# Fitting a nanobody to a helical toxin surface

A surface that mixes exposed hydrocarbon with acidic side chains poses two problems at once: a binder must cover the greasy patches while leaving each nearby charge with water or a polar partner. Here that surface is a largely helical site on a type II toxin-antitoxin system RelE/ParE family toxin from Oribacterium parvum, and the binder is a nanobody. All structures are computed, and every verdict on binding comes from a predicted interface score rather than an experiment.

Target sequence: MTSNYQYNFTKKVETDLDEILSYISIELSNPDAAASFLKDLQAVLASICSVPKIGRIVDNEFLPNREIRKSLVGNYVLYYLPDIKEKRIYVLRILYGRRNLDELVREINHF

Starting nanobody: EVQLVESGGGVVQPGGSLRLSCVASRISFSRFLIAWYRQTPGNQRDWLATITYLSKTNYADSVKGRFTVSRDNAKNTVYLQMNSLRPEDTALYYCRDLGDDYWGQGTLVTVSS

Numbering runs sequentially along each chain, not by an antibody scheme. Residues belong to the nanobody unless labelled as the target's. Each mutant is compared with the parent sequence, the best design up to that point.

At the outset, F29, F32 and L33 of CDR1 cover a hydrophobic patch that includes target F9, L17, L21 and L38. CDR2 hydrogen-bonds to target D18, while CDR3 reaches target D32 and A35.

## R96E and G99N

The CDR3 pair R96E and G99N is predicted to weaken binding greatly, leaving no reliable pose. R96 forms a salt bridge with target D32, so glutamate probably replaces attraction with repulsion. Asparagine may also crowd the spot where G99 grazes target L38, K39 and Q42.

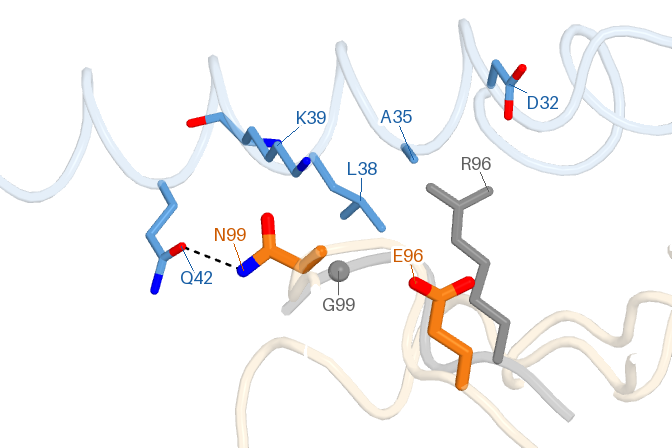
R96E and G99N near target D32, L38 and Q42, with old side chains gray, new ones orange and target residues blue. In every panel, a dashed line is a polar contact in that particular model; the discussion ignores those that don't recur across predictions.

## N58Y and L98F

With N58Y and L98F, the modelled interface deteriorates sharply and the nanobody cannot be placed with confidence. In the parent sequence, N58 of CDR2 hydrogen-bonds to the target S25 backbone and touches target I26, while L98 of CDR3 rests on target A35. Two aromatic rings may be too bulky here, though neither is tested alone.

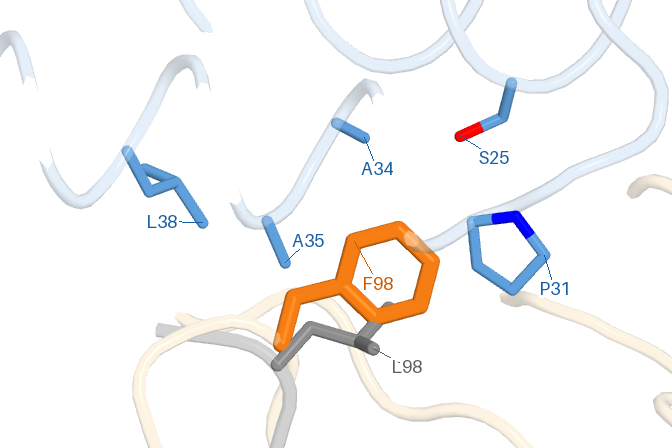
L98F, laid onto the earlier pose, near target P31, A34 and A35.

## R31K and N58G

R31K with N58G is predicted to boost binding. Neither arginine nor lysine at CDR1 position 31 holds a steady contact. Glycine gives up the hydrogen bond to target S25 and only brushes target I26, which T50 now contacts; L33 loses target A34. Removing the side chain may let CDR2 settle more comfortably. Both edits enter the parent sequence.

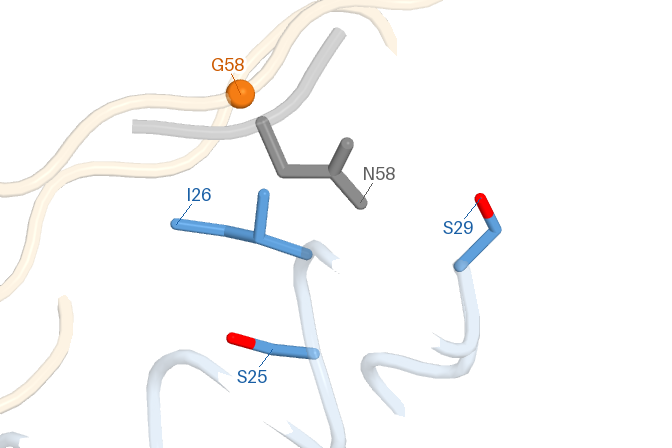
N58G beside target S25, I26 and S29.

## L54F and L98M

The mutant carrying L54F and L98M is superior by the score. In CDR2, phenylalanine keeps leucine's packing and backbone hydrogen bond with target D18 and extends to target E14, plausibly lying against the hydrocarbon stems of these acids. Methionine covers target P31 and A35 as leucine does, and T50 loses target I26. The ring's reach could explain the gain, but is not isolated. Both edits are kept.

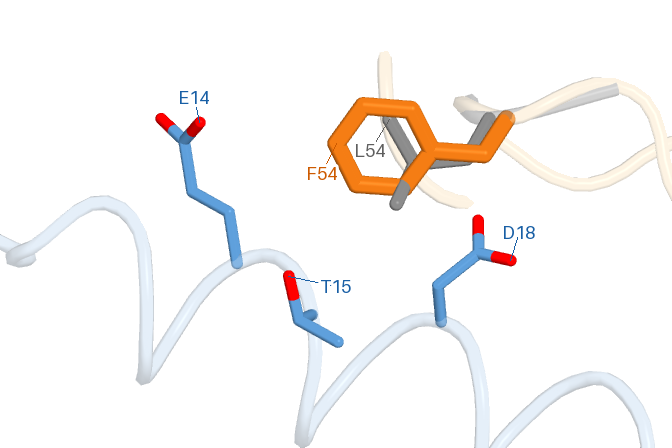
L54F beside target E14, T15 and D18.

## G99D and D100Y

G99D and D100Y together are predicted to diminish binding severely. D99 makes a backbone hydrogen bond to target Q42, but Y100 abandons the bond that D100 makes to that residue. Meanwhile F29 loses target Y7, F9 and L41, suggesting that this CDR3 change disturbs the hydrophobic packing of CDR1.

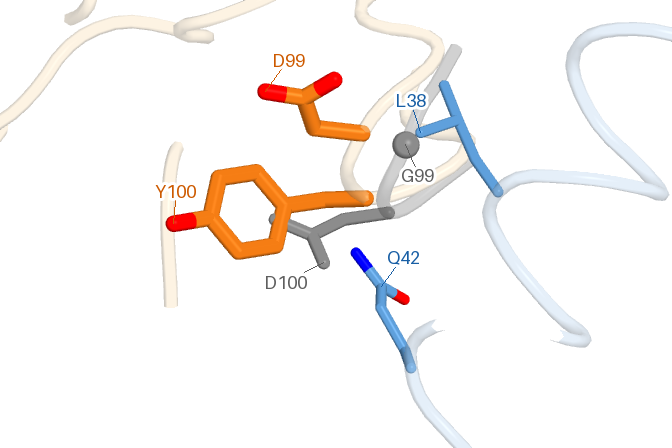
G99D and D100Y near target L38 and Q42.

## Y53S and F54L

Combining Y53S with F54L gives a design that is inferior by the score. Serine keeps the backbone hydrogen bond to target D18 and adds one of its own, but L54 falls short of target E14. F29 also loses target L45, and F32 loses target E14. The extra polar contact apparently cannot repay the removal of two CDR2 rings.

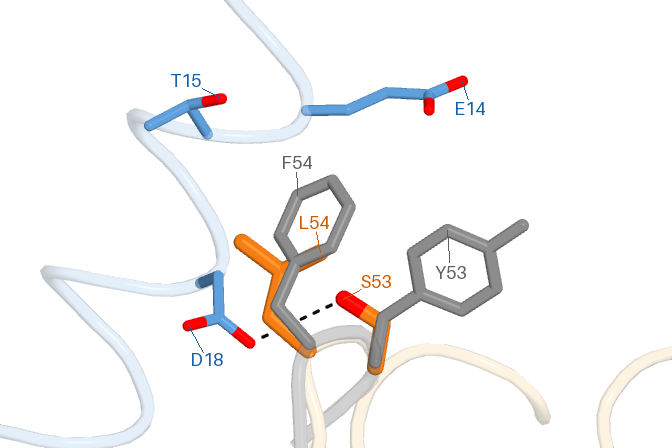
Y53S and F54L near target E14, T15 and D18.

## F54L and G58N

When F54L accompanies G58N, predicted binding weakens markedly. Leucine gives up target E14, while asparagine regains its hydrogen bond to the target S25 backbone and its contact with target I26. A restored hydrogen bond need not be a net gain, since a polar group must shed water to form it.

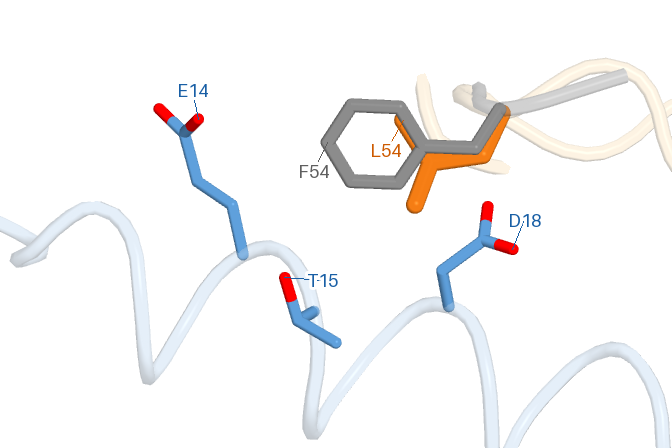
F54L against target E14, T15 and D18.

## L33V and F54L

L33V with F54L makes the modelled interface deteriorate. L33 spans target L21, S25, A34 and L38, whereas the shorter valine reaches only target L21. Position 54 again loses target E14. New contacts from Y37 and T50 do not compensate, perhaps because the hydrophobic patch is left underfilled.

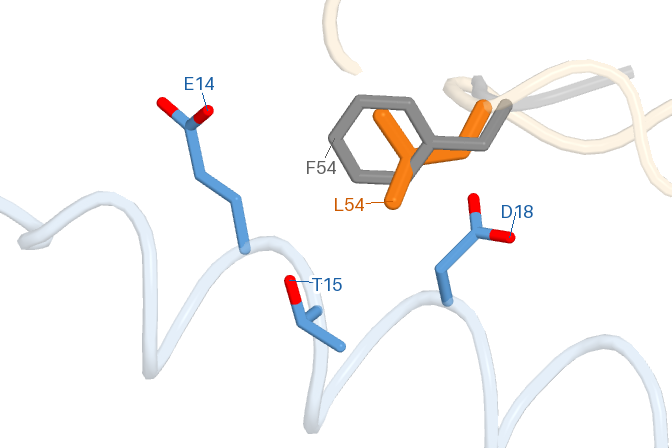
F54L alongside target E14, T15 and D18.

## S28I and L33I

The CDR1 edits S28I and L33I are predicted to weaken binding greatly. S28 only skims target Y7, and I28 finds no lasting partner. I33, like valine, retains just target L21. Isoleucine matches leucine in size but branches closer to the backbone, so shape may matter here, although S28I could share the cost.

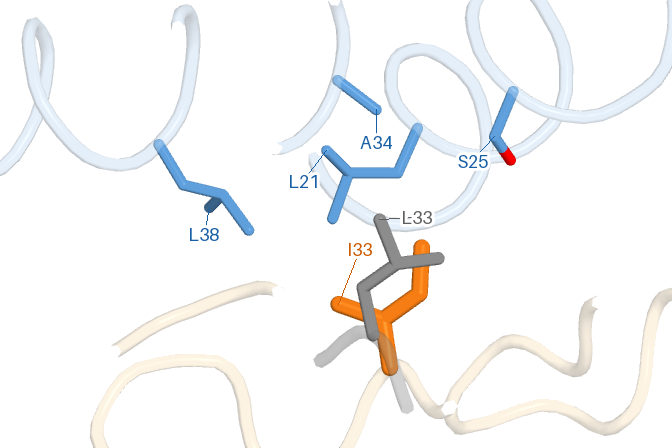
L33I among target L21, S25, A34 and L38.

## L33V and D100Y

Pairing L33V with D100Y is predicted to diminish binding. Valine again touches only target L21, and tyrosine again forfeits the hydrogen bond to target Q42. F29 and F32 shed contacts too. All three mutants that replace L33 lose reach and score lower, which suggests a preference for leucine.

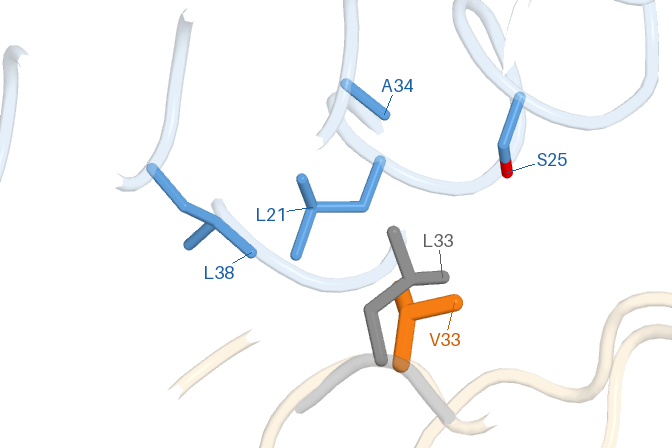
L33V facing target L21, S25, A34 and L38.

## I34Y and M98L

With I34Y and M98L, the modelled interface improves. CDR1 position 34 has no steady target contact before or after, and leucine covers target P31 and A35 just as methionine does. T50 regains target I26 and the G99 backbone bonds to target Q42, but both also happen in the much poorer S28I and L33I mutant. The contacts therefore leave this gain unexplained. Both edits join the parent sequence.

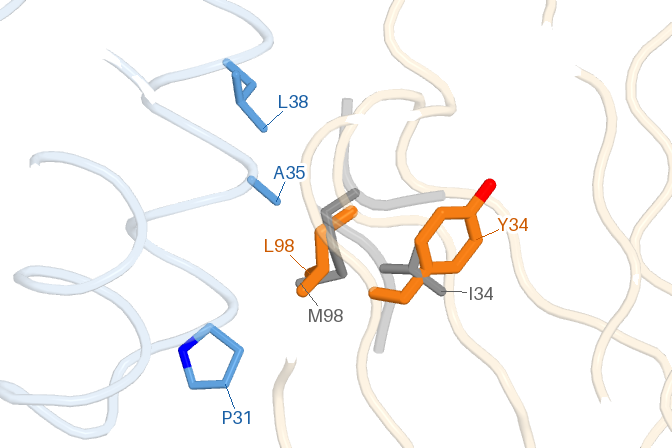
I34Y and M98L, shown with target P31, A35 and L38.

## Y53F and L98F

Y53F plus L98F is inferior by the score. F53 preserves the backbone bond to target D18, F98 still lies on target P31 and A35, and D101 even gains a salt bridge with target K39. The contacts reveal no clear cause, although both mutants containing L98F fare poorly, hinting that a rigid ring fits less well than an aliphatic chain.

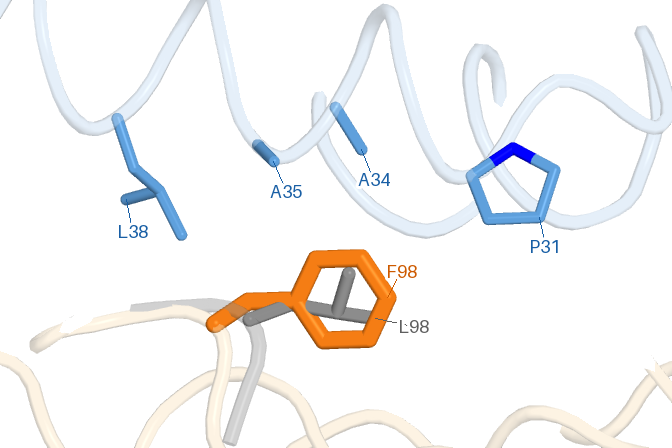
L98F next to target P31, A34 and A35.

## T52I and Y53E

After T52I and Y53E, the modelled interface deteriorates drastically, with no trustworthy pose remaining. T52 hydrogen-bonds to target D18 and nestles against target S22. Isoleucine lacks its hydroxyl, and E53 would bring a negative charge close to target D18. Either could undo this CDR2 anchor.

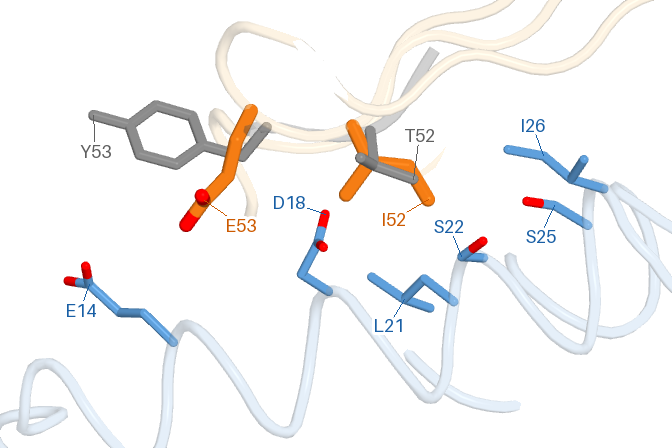
T52I and Y53E near target E14, D18 and S22.

## F54L and K56R

F54L with K56R leaves predicted binding essentially unchanged. Leucine loses target E14, while arginine keeps lysine's salt bridge to target D18 and contact with target S22, and adds a bridge to target E19. Either these effects cancel or both are small. The parent sequence stays as it is.

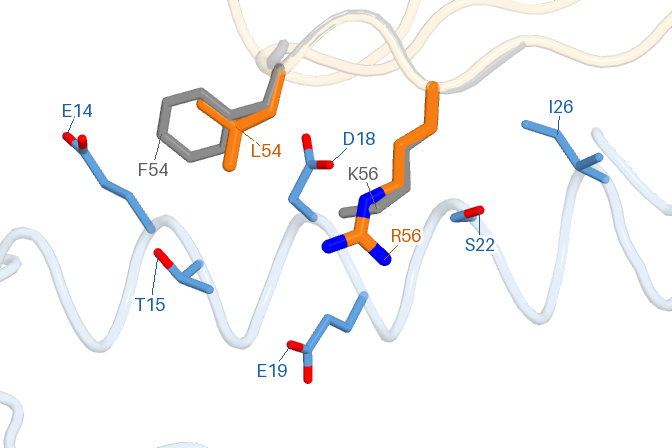
F54L and K56R near target E14, D18, E19 and S22.

## K31R and F54L

The K31R and F54L mutant is about level with the parent sequence by the score, and is not adopted. By now K31 forms a salt bridge with target E14, and arginine preserves it. Leucine's loss of that same target residue brings no evident penalty, suggesting that F54 is at most a modest advantage in this background.

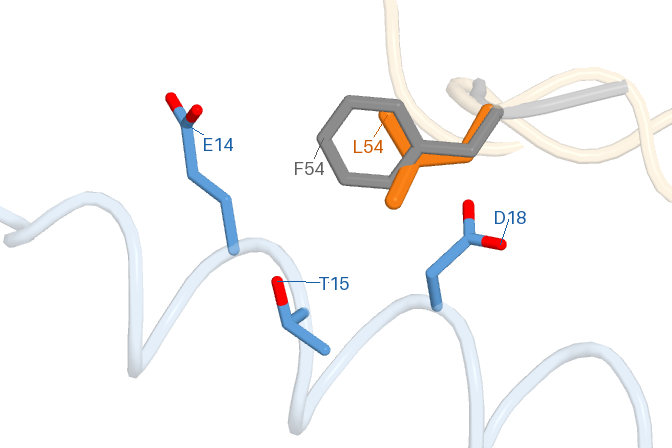
F54L close to target E14, T15 and D18.

## F54L and G58N in the Y34 background

Applied to the current parent sequence, F54L and G58N are predicted to weaken binding. L54 loses target E14, and N58 takes over from T50 on target I26, this time without a hydrogen bond. Because F54L is tolerated in the two preceding mutants, asparagine at 58 is the likelier liability.

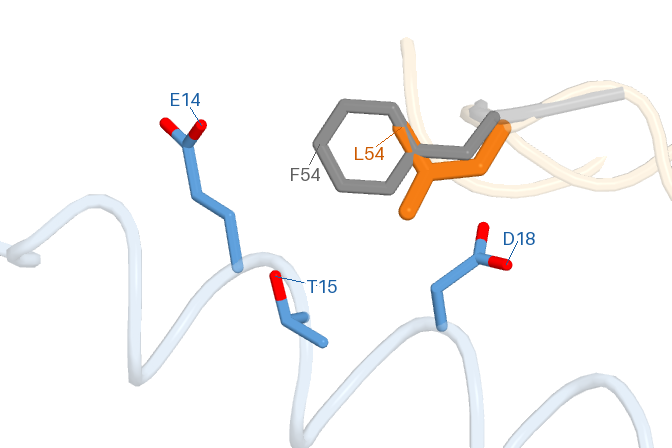
F54L with target E14, T15 and D18.

## T50N and R96K

T50N and R96K are predicted to diminish binding substantially. In CDR2, asparagine trades threonine's packing on target I26 for glancing contacts. Lysine keeps the charge at 96 but not the salt bridge to target D32, suggesting that arginine's length and forked tip matter. L98 also loses target P31, and F54 loses target E14.

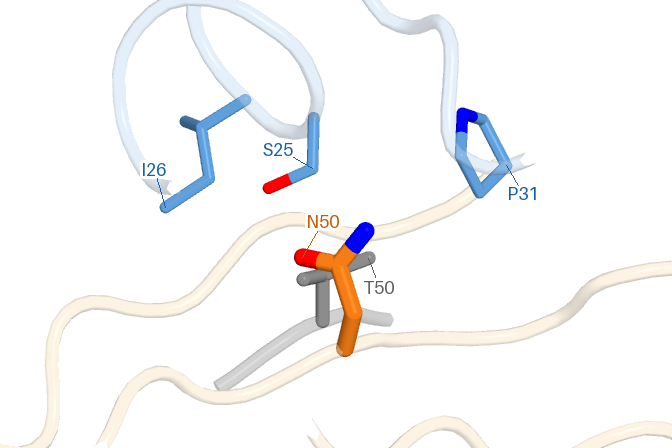
T50N near target S25, I26 and P31.

## F54V and K56Q

By the score, F54V with K56Q is inferior. Valine keeps the contacts with target D18 but misses target E14. Glutamine still touches target S22 but, being neutral, cannot form the salt bridge to target D18. Set beside the tolerated arginine, this suggests a need for positive charge at 56, though valine may contribute.

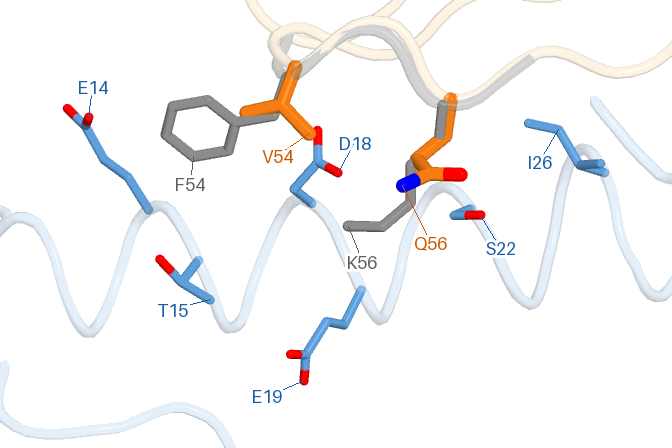
F54V and K56Q near target E14, D18 and S22.

## The resulting design

The best design overall carries R31K, I34Y, L54F and N58G, with position 98 back at leucine. It is far superior to the start by the score, and its interface is predicted with confidence.

Final nanobody: EVQLVESGGGVVQPGGSLRLSCVASRISFSKFLYAWYRQTPGNQRDWLATITYFSKTGYADSVKGRFTVSRDNAKNTVYLQMNSLRPEDTALYYCRDLGDDYWGQGTLVTVSS

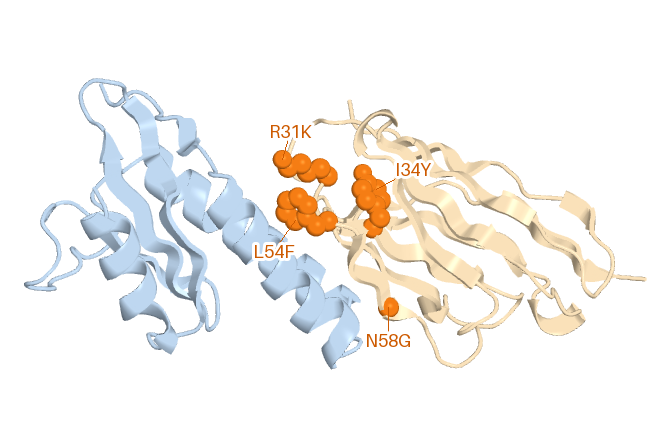
The whole final complex, with the target pale blue, the nanobody pale orange and side chains that differ from the start as orange spheres.

## What the predictions favor

On the hydrophobic patch, the predictions favor aromatic F29 and F32 over target F9 and its neighbours, with L33 bridging target L21 and L38. W47 and an aliphatic residue at 98 cover target P31, the latter also reaching target A35.

Along the acidic stretch, they favor hydrogen bonds to target D18 from T52 and the backbone of positions 53 and 54. Lysine or arginine at 31 and 56 pairs with target E14 and D18, while target D32 is best met by R96. Phenylalanine suits position 54, with leucine tolerated. Near target I26, the preferred combination is T50 with glycine at 58.

The predictions disfavor valine or isoleucine at 33, acids at 53 or 96, larger residues at 58 and 99, and rings at 98 or 100. Since every mutant changes two positions, these preferences remain inferences, firmest where several pairings agree.